The target was immunoglobulin-like and fibronectin type III domain-containing protein 1 from Clupeocephala.

Target sequence: MLLVGIKKKSKVPGVMITQYVEEIPEGKSHPDFTRKPIALTIQEGKLAIFKAICVGEPYPTVTWGRNNGEVTDPEKYQPKFDPNSLEHTLEMPNIKSEQADTYKCFAVNEFGKAVVTVMLNIIEVGYKKKKAQATTETR

Starting nanobody, numbered sequentially along the chain: QVQLAESGGGLVQPGGSLRLSCSASGGDFDFFYMGWYRQAPGKQRELVASIQNGGGTTTNYADSVKGRFTISRDNVEKRVYLEMNNLKPEDTAVYYCNAIRYADYYWGQGTQVTVSS

Predicted starting complex, target first:
Amino acid sequence: MLLVGIKKKSKVPGVMITQYVEEIPEGKSHPDFTRKPIALTIQEGKLAIFKAICVGEPYPTVTWGRNNGEVTDPEKYQPKFDPNSLEHTLEMPNIKSEQADTYKCFAVNEFGKAVVTVMLNIIEVGYKKKKAQATTETR
Amino acid sequence: QVQLAESGGGLVQPGGSLRLSCSASGGDFDFFYMGWYRQAPGKQRELVASIQNGGGTTTNYADSVKGRFTISRDNVEKRVYLEMNNLKPEDTAVYYCNAIRYADYYWGQGTQVTVSS
Repeated sequence: MLLVGIKKKSKVPGVMITQYVEEIPEGKSHPDFTRKPIALTIQEGKLAIFKAICVGEPYPTVTWGRNNGEVTDPEKYQPKFDPNSLEHTLEMPNIKSEQADTYKCFAVNEFGKAVVTVMLNIIEVGYKKKKAQATTETR
Repeated sequence: QVQLAESGGGLVQPGGSLRLSCSASGGDFDFFYMGWYRQAPGKQRELVASIQNGGGTTTNYADSVKGRFTISRDNVEKRVYLEMNNLKPEDTAVYYCNAIRYADYYWGQGTQVTVSS
């Protein structure tokens, strides 16, 4: 039987979207997240880590993306996987302000996909404009 | 509409070596998570090796091929390679190139590898 993709959306839009074919063979399953990455607010220069755990048969491929660029520079983005805990992480050492973005975690197999959207906010340091005191100048 | 084309398969004796190549077109190659899968007769397709997108070198291997197979990529020539050493009869399969960006994924048509004395 030829399997044709049919999209089904979660009833919780904006947090996780799961799409899968309607006819999944016995013993197979579409991807799903059992632990979703959560939004982060991280001080500039610190380590930021998104974490996820997924299920599916065949076990899904997990990848990361962002809206305003690519998650490809190995100095900025270090995806990792622990086969014992099944935890996927995106480690972002020495976070820079330009990395503030909407990120996505994708889990994909031949029967479907699951996508979680998550925010990274960054608190800049070292470049402060004082606004706690107004300076009056005579003109 | 990424297009993938595998080459380098063939017949080889046990203990021999092959180098598979996959060319990619129709997309920004640097952005794809690339991989090799294989499917033996009567078995399900399985991951053999994968390599991170961009300039990264993070790789992953099936336990059955660790130490014998090496995945690499050339972002200038838009190719991914699988160097297969010390081949065994159980490595006999159709090998597929795979590319993933976001939730989309693409397959090549496959190249046959046969390890037989």

All structures and effects on binding described here were computed rather than measured.

In comparison to the starting design, the binder carrying F31S, Y33G and R101L showed a predicted loss of affinity. In the binder's CDR1, Phe31 and Tyr33 had rested against target Glu70 and Thr63, respectively, while Arg101 in CDR3 had formed a salt bridge with Glu70. Without these rings and this charge, the variant could not be placed reliably on the target. The starting design remained the parent.

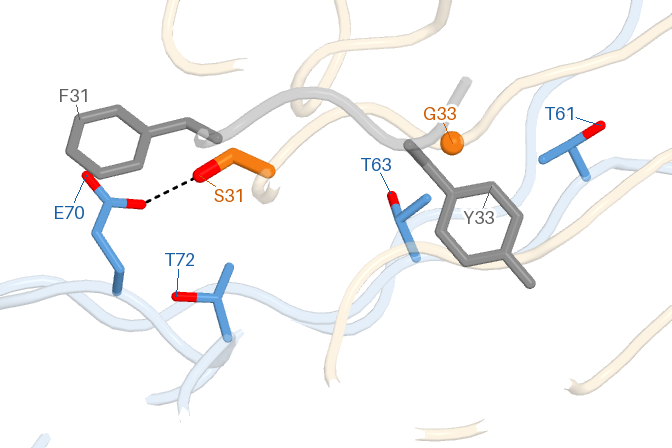
F31S and Y33G near target Thr63 and Glu70, with old side chains in gray, new ones in orange and target residues in blue. The close-ups each come from a single predicted structure, whose polar contacts are dashed; a bond that most other predictions lack is treated as absent in the text.

Following Y102R, the complex was predicted to be more stable. In CDR3, Tyr102 had touched target Gly65 and hydrogen-bonded to Glu70. Arginine formed a salt bridge with Glu70 and hydrogen bonds to the backbone of target Arg66 and Gly69, while preserving the backbone bond to Thr63 and the contact with Phe106. Its long, positive side chain probably suited this acidic loop. The variant became the parent.

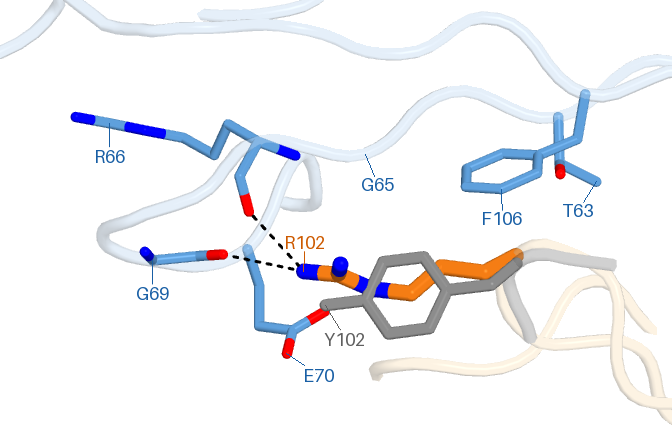
Y102R with target Arg66, Gly69, Glu70 and Phe106.

The next step introduced F31K, Q52E and A103W, and the computed outcome for binding was a steep decline. In the parent, Phe31 had contacted target Glu70, Gln52 in CDR2 had met target Pro79, and Ala103 in CDR3 had lain against target Phe106 and Lys113. No dependable binding mode emerged, and the loss could not be assigned to any one mutation. None was retained.

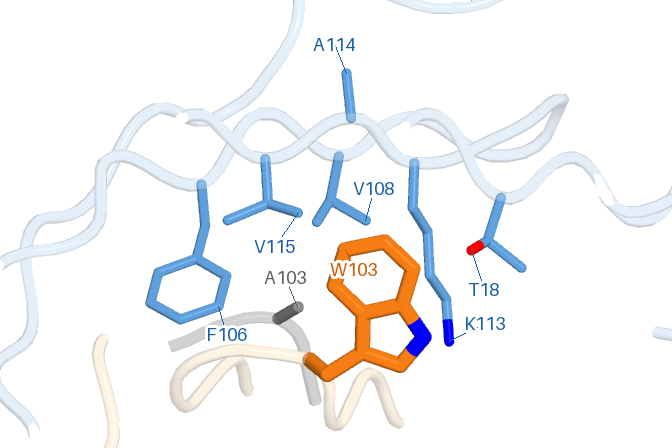
A103W with target Phe106, Lys113 and Val115.

After G54T, R102E and Y105N, the binder was expected to hold the target far more loosely than the parent did. Binder Gly54 in CDR2 had only grazed target Thr72, and Tyr105 in CDR3 had covered target Val108. Reversing the charge at position 102 plausibly turned attraction to target Glu70 into repulsion, although the accompanying mutations and an uncertain placement left this unproven. The parent was kept.

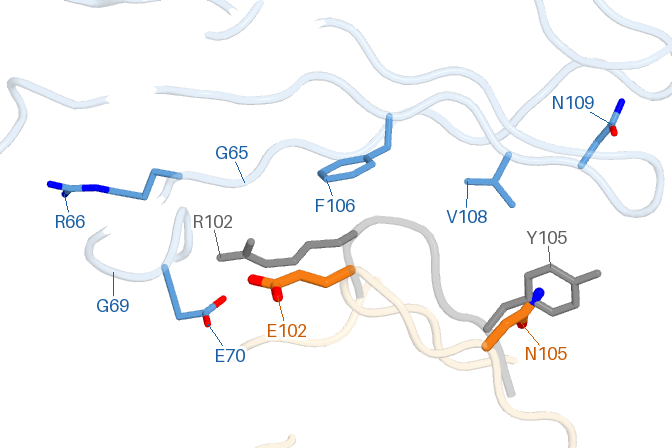
R102E and Y105N laid onto the parent's pose, near target Glu70 and Val108.

The Y33W variant, set against the parent, was a weaker binder in the prediction and was discarded. Binder Tyr33 had leaned on Thr63 in a target strand; tryptophan kept that contact and also reached target Pro79. The contacts did not explain the decline, but showed that touching more of the target need not help.

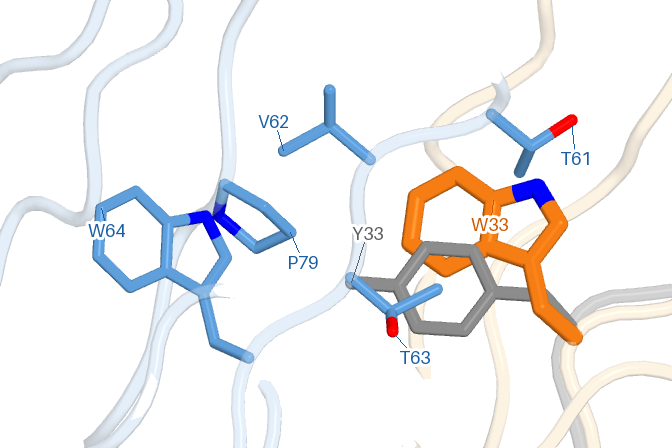
Y33W with target Thr63 and Pro79.

Introduced together, G55Q, R102Y and A103S were a large setback for predicted binding. Binder Gly55 in CDR2 had skimmed target Thr72 and Pro74, and Ala103 had adjoined target Phe106 and Lys113. The variant had no well-defined position on the target. Restoring tyrosine presumably forfeited the earlier benefit of Arg102, though the other mutations may have contributed. The parent stood.

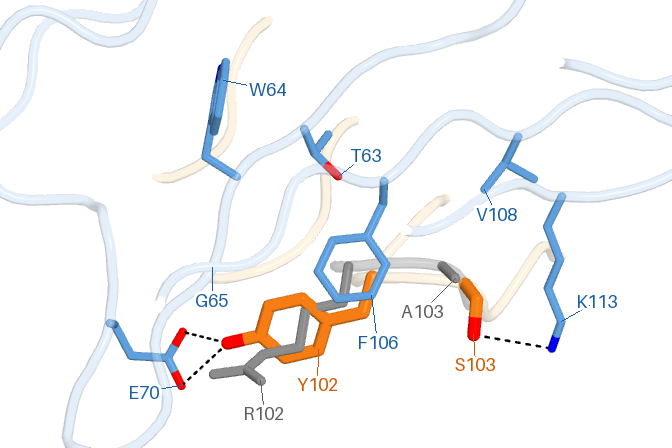
R102Y and A103S with target Glu70, Phe106 and Lys113.

Compared with the parent, the binder carrying N53Q, I100V and A103W gained predicted affinity. In CDR2, Asn53 had touched target Thr72 and hydrogen-bonded to the backbone of Val71; the longer glutamine bonded to the backbones of both Trp64 and Val71. In CDR3, Val100 preserved the contact with target Thr61, while Trp103 extended beyond target Phe106 and Lys113 to Ala114 and Val115. These additions may have outweighed losses elsewhere, including the bonds from binder Arg102 to target Thr63 and Gly69. All three mutations were carried forward.

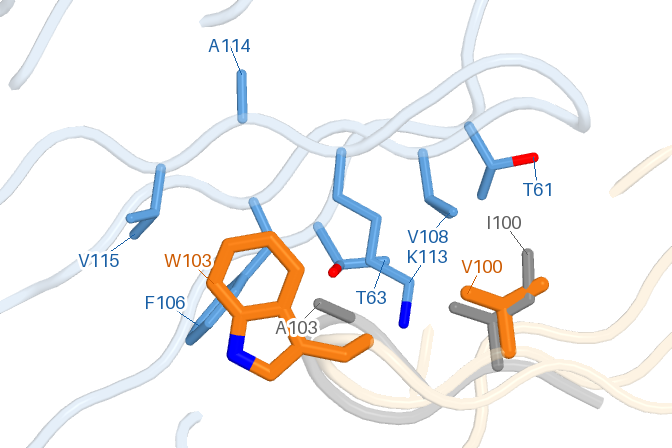
A103W and I100V with target Thr61, Phe106, Ala114 and Val115.

Following Q53N, G56T and W103A, the modelled complex was much less stable. Binder Asn53 touched target Thr72 without the glutamine's backbone bonds, and Ala103 no longer reached target Ala114 or Val115. Position 56 in CDR2 stayed at the fringe of target Pro74. The result suggested that Gln53, Trp103 or both mattered, although a cost from G56T could not be excluded. The variant was dropped.

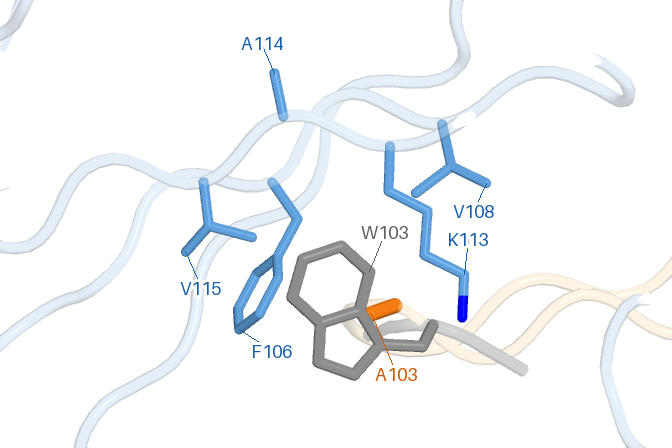
W103A with target Phe106, Ala114 and Val115.

The binder next received G55L, V100I and Y105I, and predicted binding fell sharply. Binder Gly55 had shared a backbone-to-backbone hydrogen bond with target Thr72, whereas leucine lay against Pro74. Binder Gln53 also lost its bonds to target Trp64 and Val71, suggesting a disturbed CDR2 loop. Both isoleucines maintained the existing contacts, with target Thr61 and Val108. A regained salt bridge from binder Arg102 to target Glu70 did not compensate, and the parent was kept.

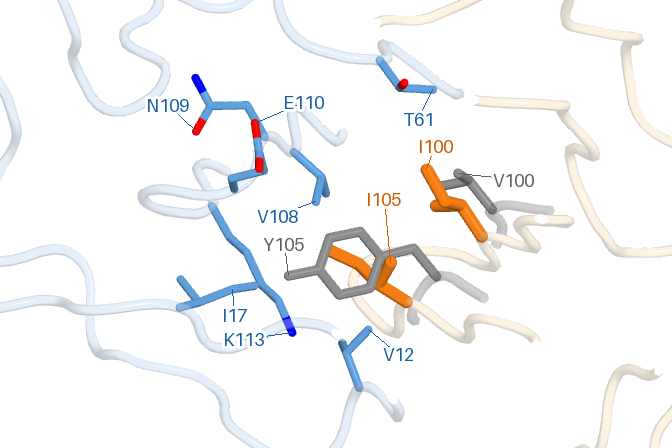
Y105I and V100I with target Val108 and Thr61.

After D30S, Y33K and R102G, the binder's predicted grip was far looser than the parent's. Position 30 in CDR1 still only brushed target Thr72. Lys33 kept the contacts with target Thr61 and Thr63 and added a hydrogen bond to the Val62 backbone. Gly102, however, lost the arginine's bond to target Arg66 and its packing against Phe106, a likely but unisolated cause of the decline. The mutations were set aside.

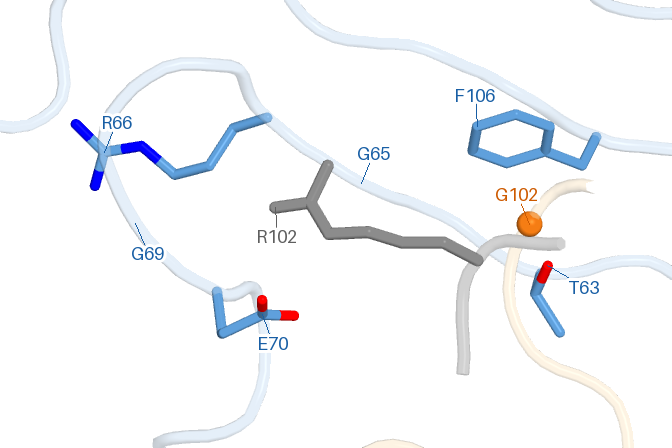
R102G with target Arg66, Glu70 and Phe106.

The variant with G54V, W103A and Y105R, set against the parent, was predicted to be a much weaker binder and was rejected. It added bulk near target Thr72, removed the indole spanning target Phe106 and Val115, and put a charge where tyrosine had met nonpolar target Val108. Any of these could have hurt, and no trustworthy complex was available to distinguish them.

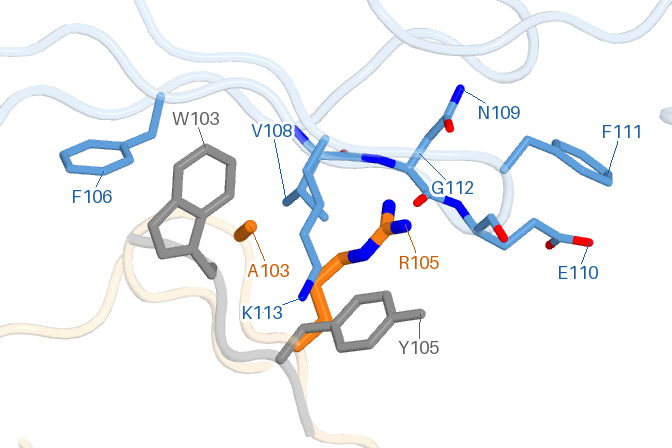
W103A and Y105R laid onto the parent's pose, near target Phe106, Val108 and Lys113.

Introduced alone, G54L was a large setback for computed binding. Although binder Gly54 had scarcely contacted target Thr72, the leucine variant found no convincing fit. Glycine may have permitted a backbone conformation or close approach that a side chain prevented, consistent with the losses in variants containing threonine or valine there. Gly54 was retained.

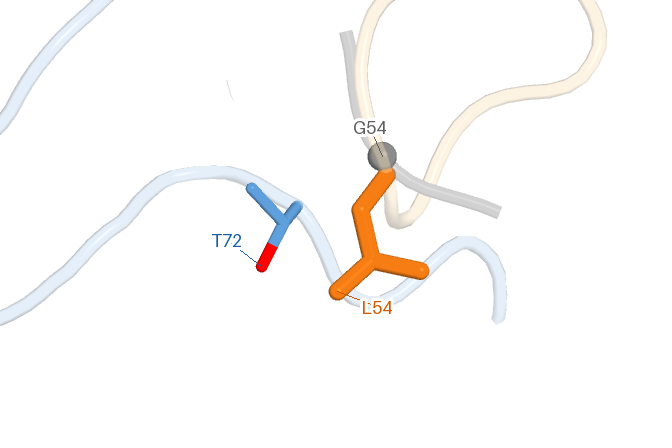
G54L laid onto the parent's pose, beside target Thr72.

Following Y33D, the complex was predicted to be far less stable. Binder Tyr33 had lain across target Thr61 and Thr63, and with aspartate the binding mode became uncertain. A short, charged side chain probably covered these threonines poorly and was costly to withdraw from water. The parent was unchanged.

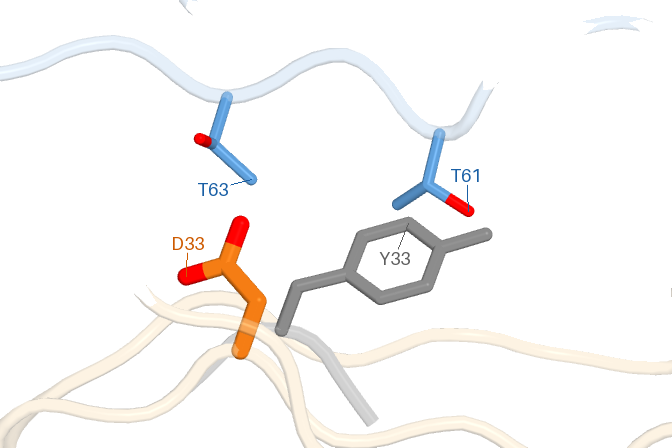
Y33D with target Thr61 and Thr63.

Another step combined G54K, G56A and R102I, and the predicted outcome was a severe decline. The binder's glycines had sat lightly by target Thr72 and Pro74, while Arg102 had bonded to the backbone of target Arg66, which an isoleucine side chain cannot do. The variant could not be positioned with confidence, and losing either Gly54 or Arg102 was a plausible cause. It was not taken further.

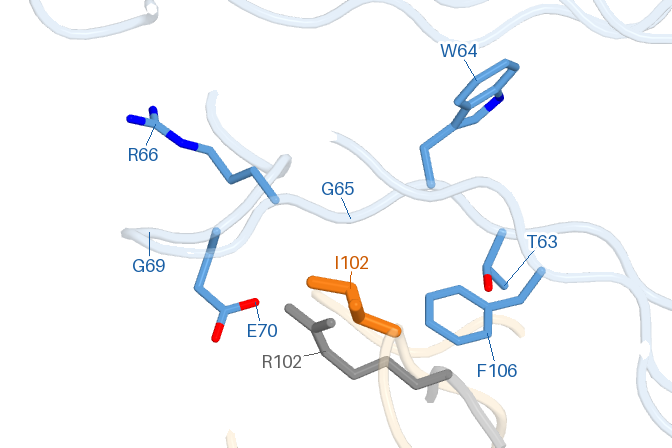
R102I with target Arg66, Glu70 and Phe106.

After D28S, Q52E and T58S, the binder was expected to hold the target more tightly than the parent did. The local contacts offered no explanation: position 28 in CDR1 had no consistent partner, and in CDR2, Glu52 still rested on target Pro79 while Ser58 still bonded to its backbone. Elsewhere, binder Gln53 gained packing against target Thr63 and Trp64, and framework Asn60 met target Phe81, although binder Tyr33 lost contact with Thr63. This variant became the parent.

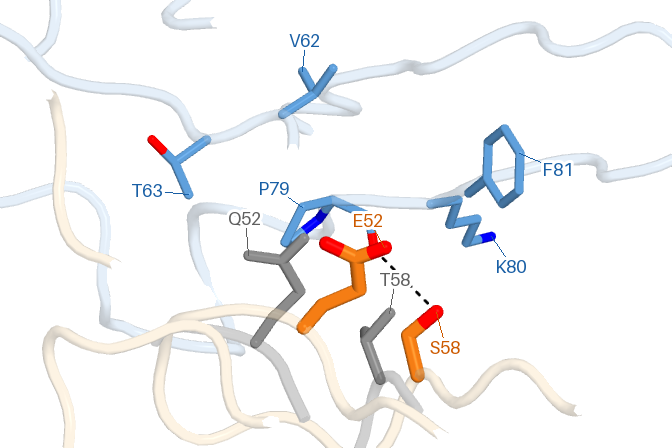
Q52E and T58S with target Pro79 and Phe81.

Introduced into this binder, F31W, Y33L and Y105P improved predicted binding. Trp31 lay against target Glu70, whereas Phe31 had touched Thr72. Leu33 reached target Thr63 as well as Thr61, and Pro105 preserved the contact with target Val108. Binder Asp30 also settled against target Thr72, and framework Tyr37 gained a hydrogen bond to target Thr61. A better overall fit was plausible, though no mutation could be credited alone. All three were kept.

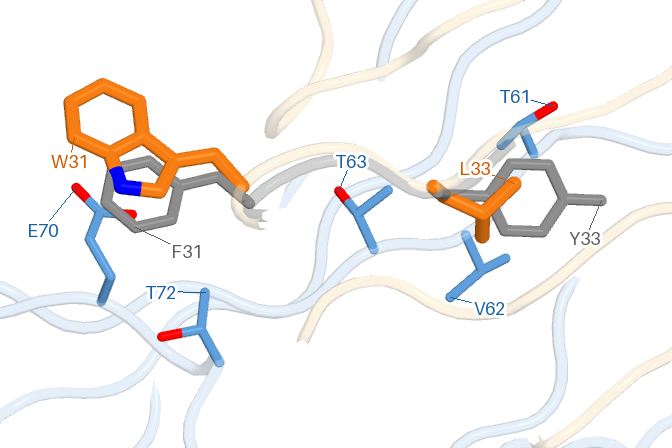
Y33L and F31W with target Thr61, Thr63, Glu70 and Thr72.

The best design thus carried D28S, F31W, Y33L, Q52E, N53Q, T58S, I100V, Y102R, A103W and Y105P, and was predicted to bind far better than the starting nanobody, with a confidently modelled interface.

Final sequence: QVQLAESGGGLVQPGGSLRLSCSASGGSFDWFLMGWYRQAPGKQRELVASIEQGGGTSTNYADSVKGRFTISRDNVEKRVYLEMNNLKPEDTAVYYCNAVRRWDPYWGQGTQVTVSS

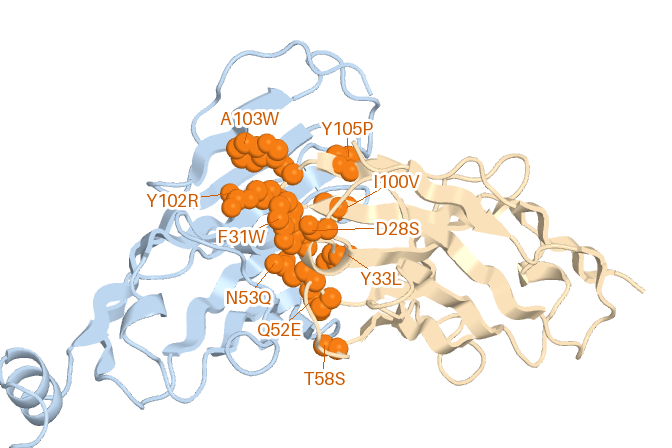
The final complex, with the target in pale blue, the binder in pale orange and side chains differing from the start as orange spheres.

Overall, the predictions favored a CDR3 that combined charge with broad packing. Binder Arg101 paired with target Glu70, and binder Asp104 with target Lys113. Binder Arg102, the only improvement isolated by a single mutation, engaged target Thr63, Arg66 and Phe106. A large aromatic at binder position 103 covered target Thr18, Phe106, Lys113 and Val115, while compact nonpolar residues sufficed at 100 and 105. In CDR2, the predictions favored glutamine at 53 to reach the target backbone, followed by glycines at 54 to 56. In CDR1, they favored an aromatic at 31 and leucine or tyrosine at 33, against the target's threonines.

The predictions argued against bulk at binder position 54, aspartate or tryptophan at 33, and combinations that removed Arg102 or Trp103. Preferences drawn from grouped mutations remained tentative, since A103W and Q52E each appeared in both a rejected variant and an improved one.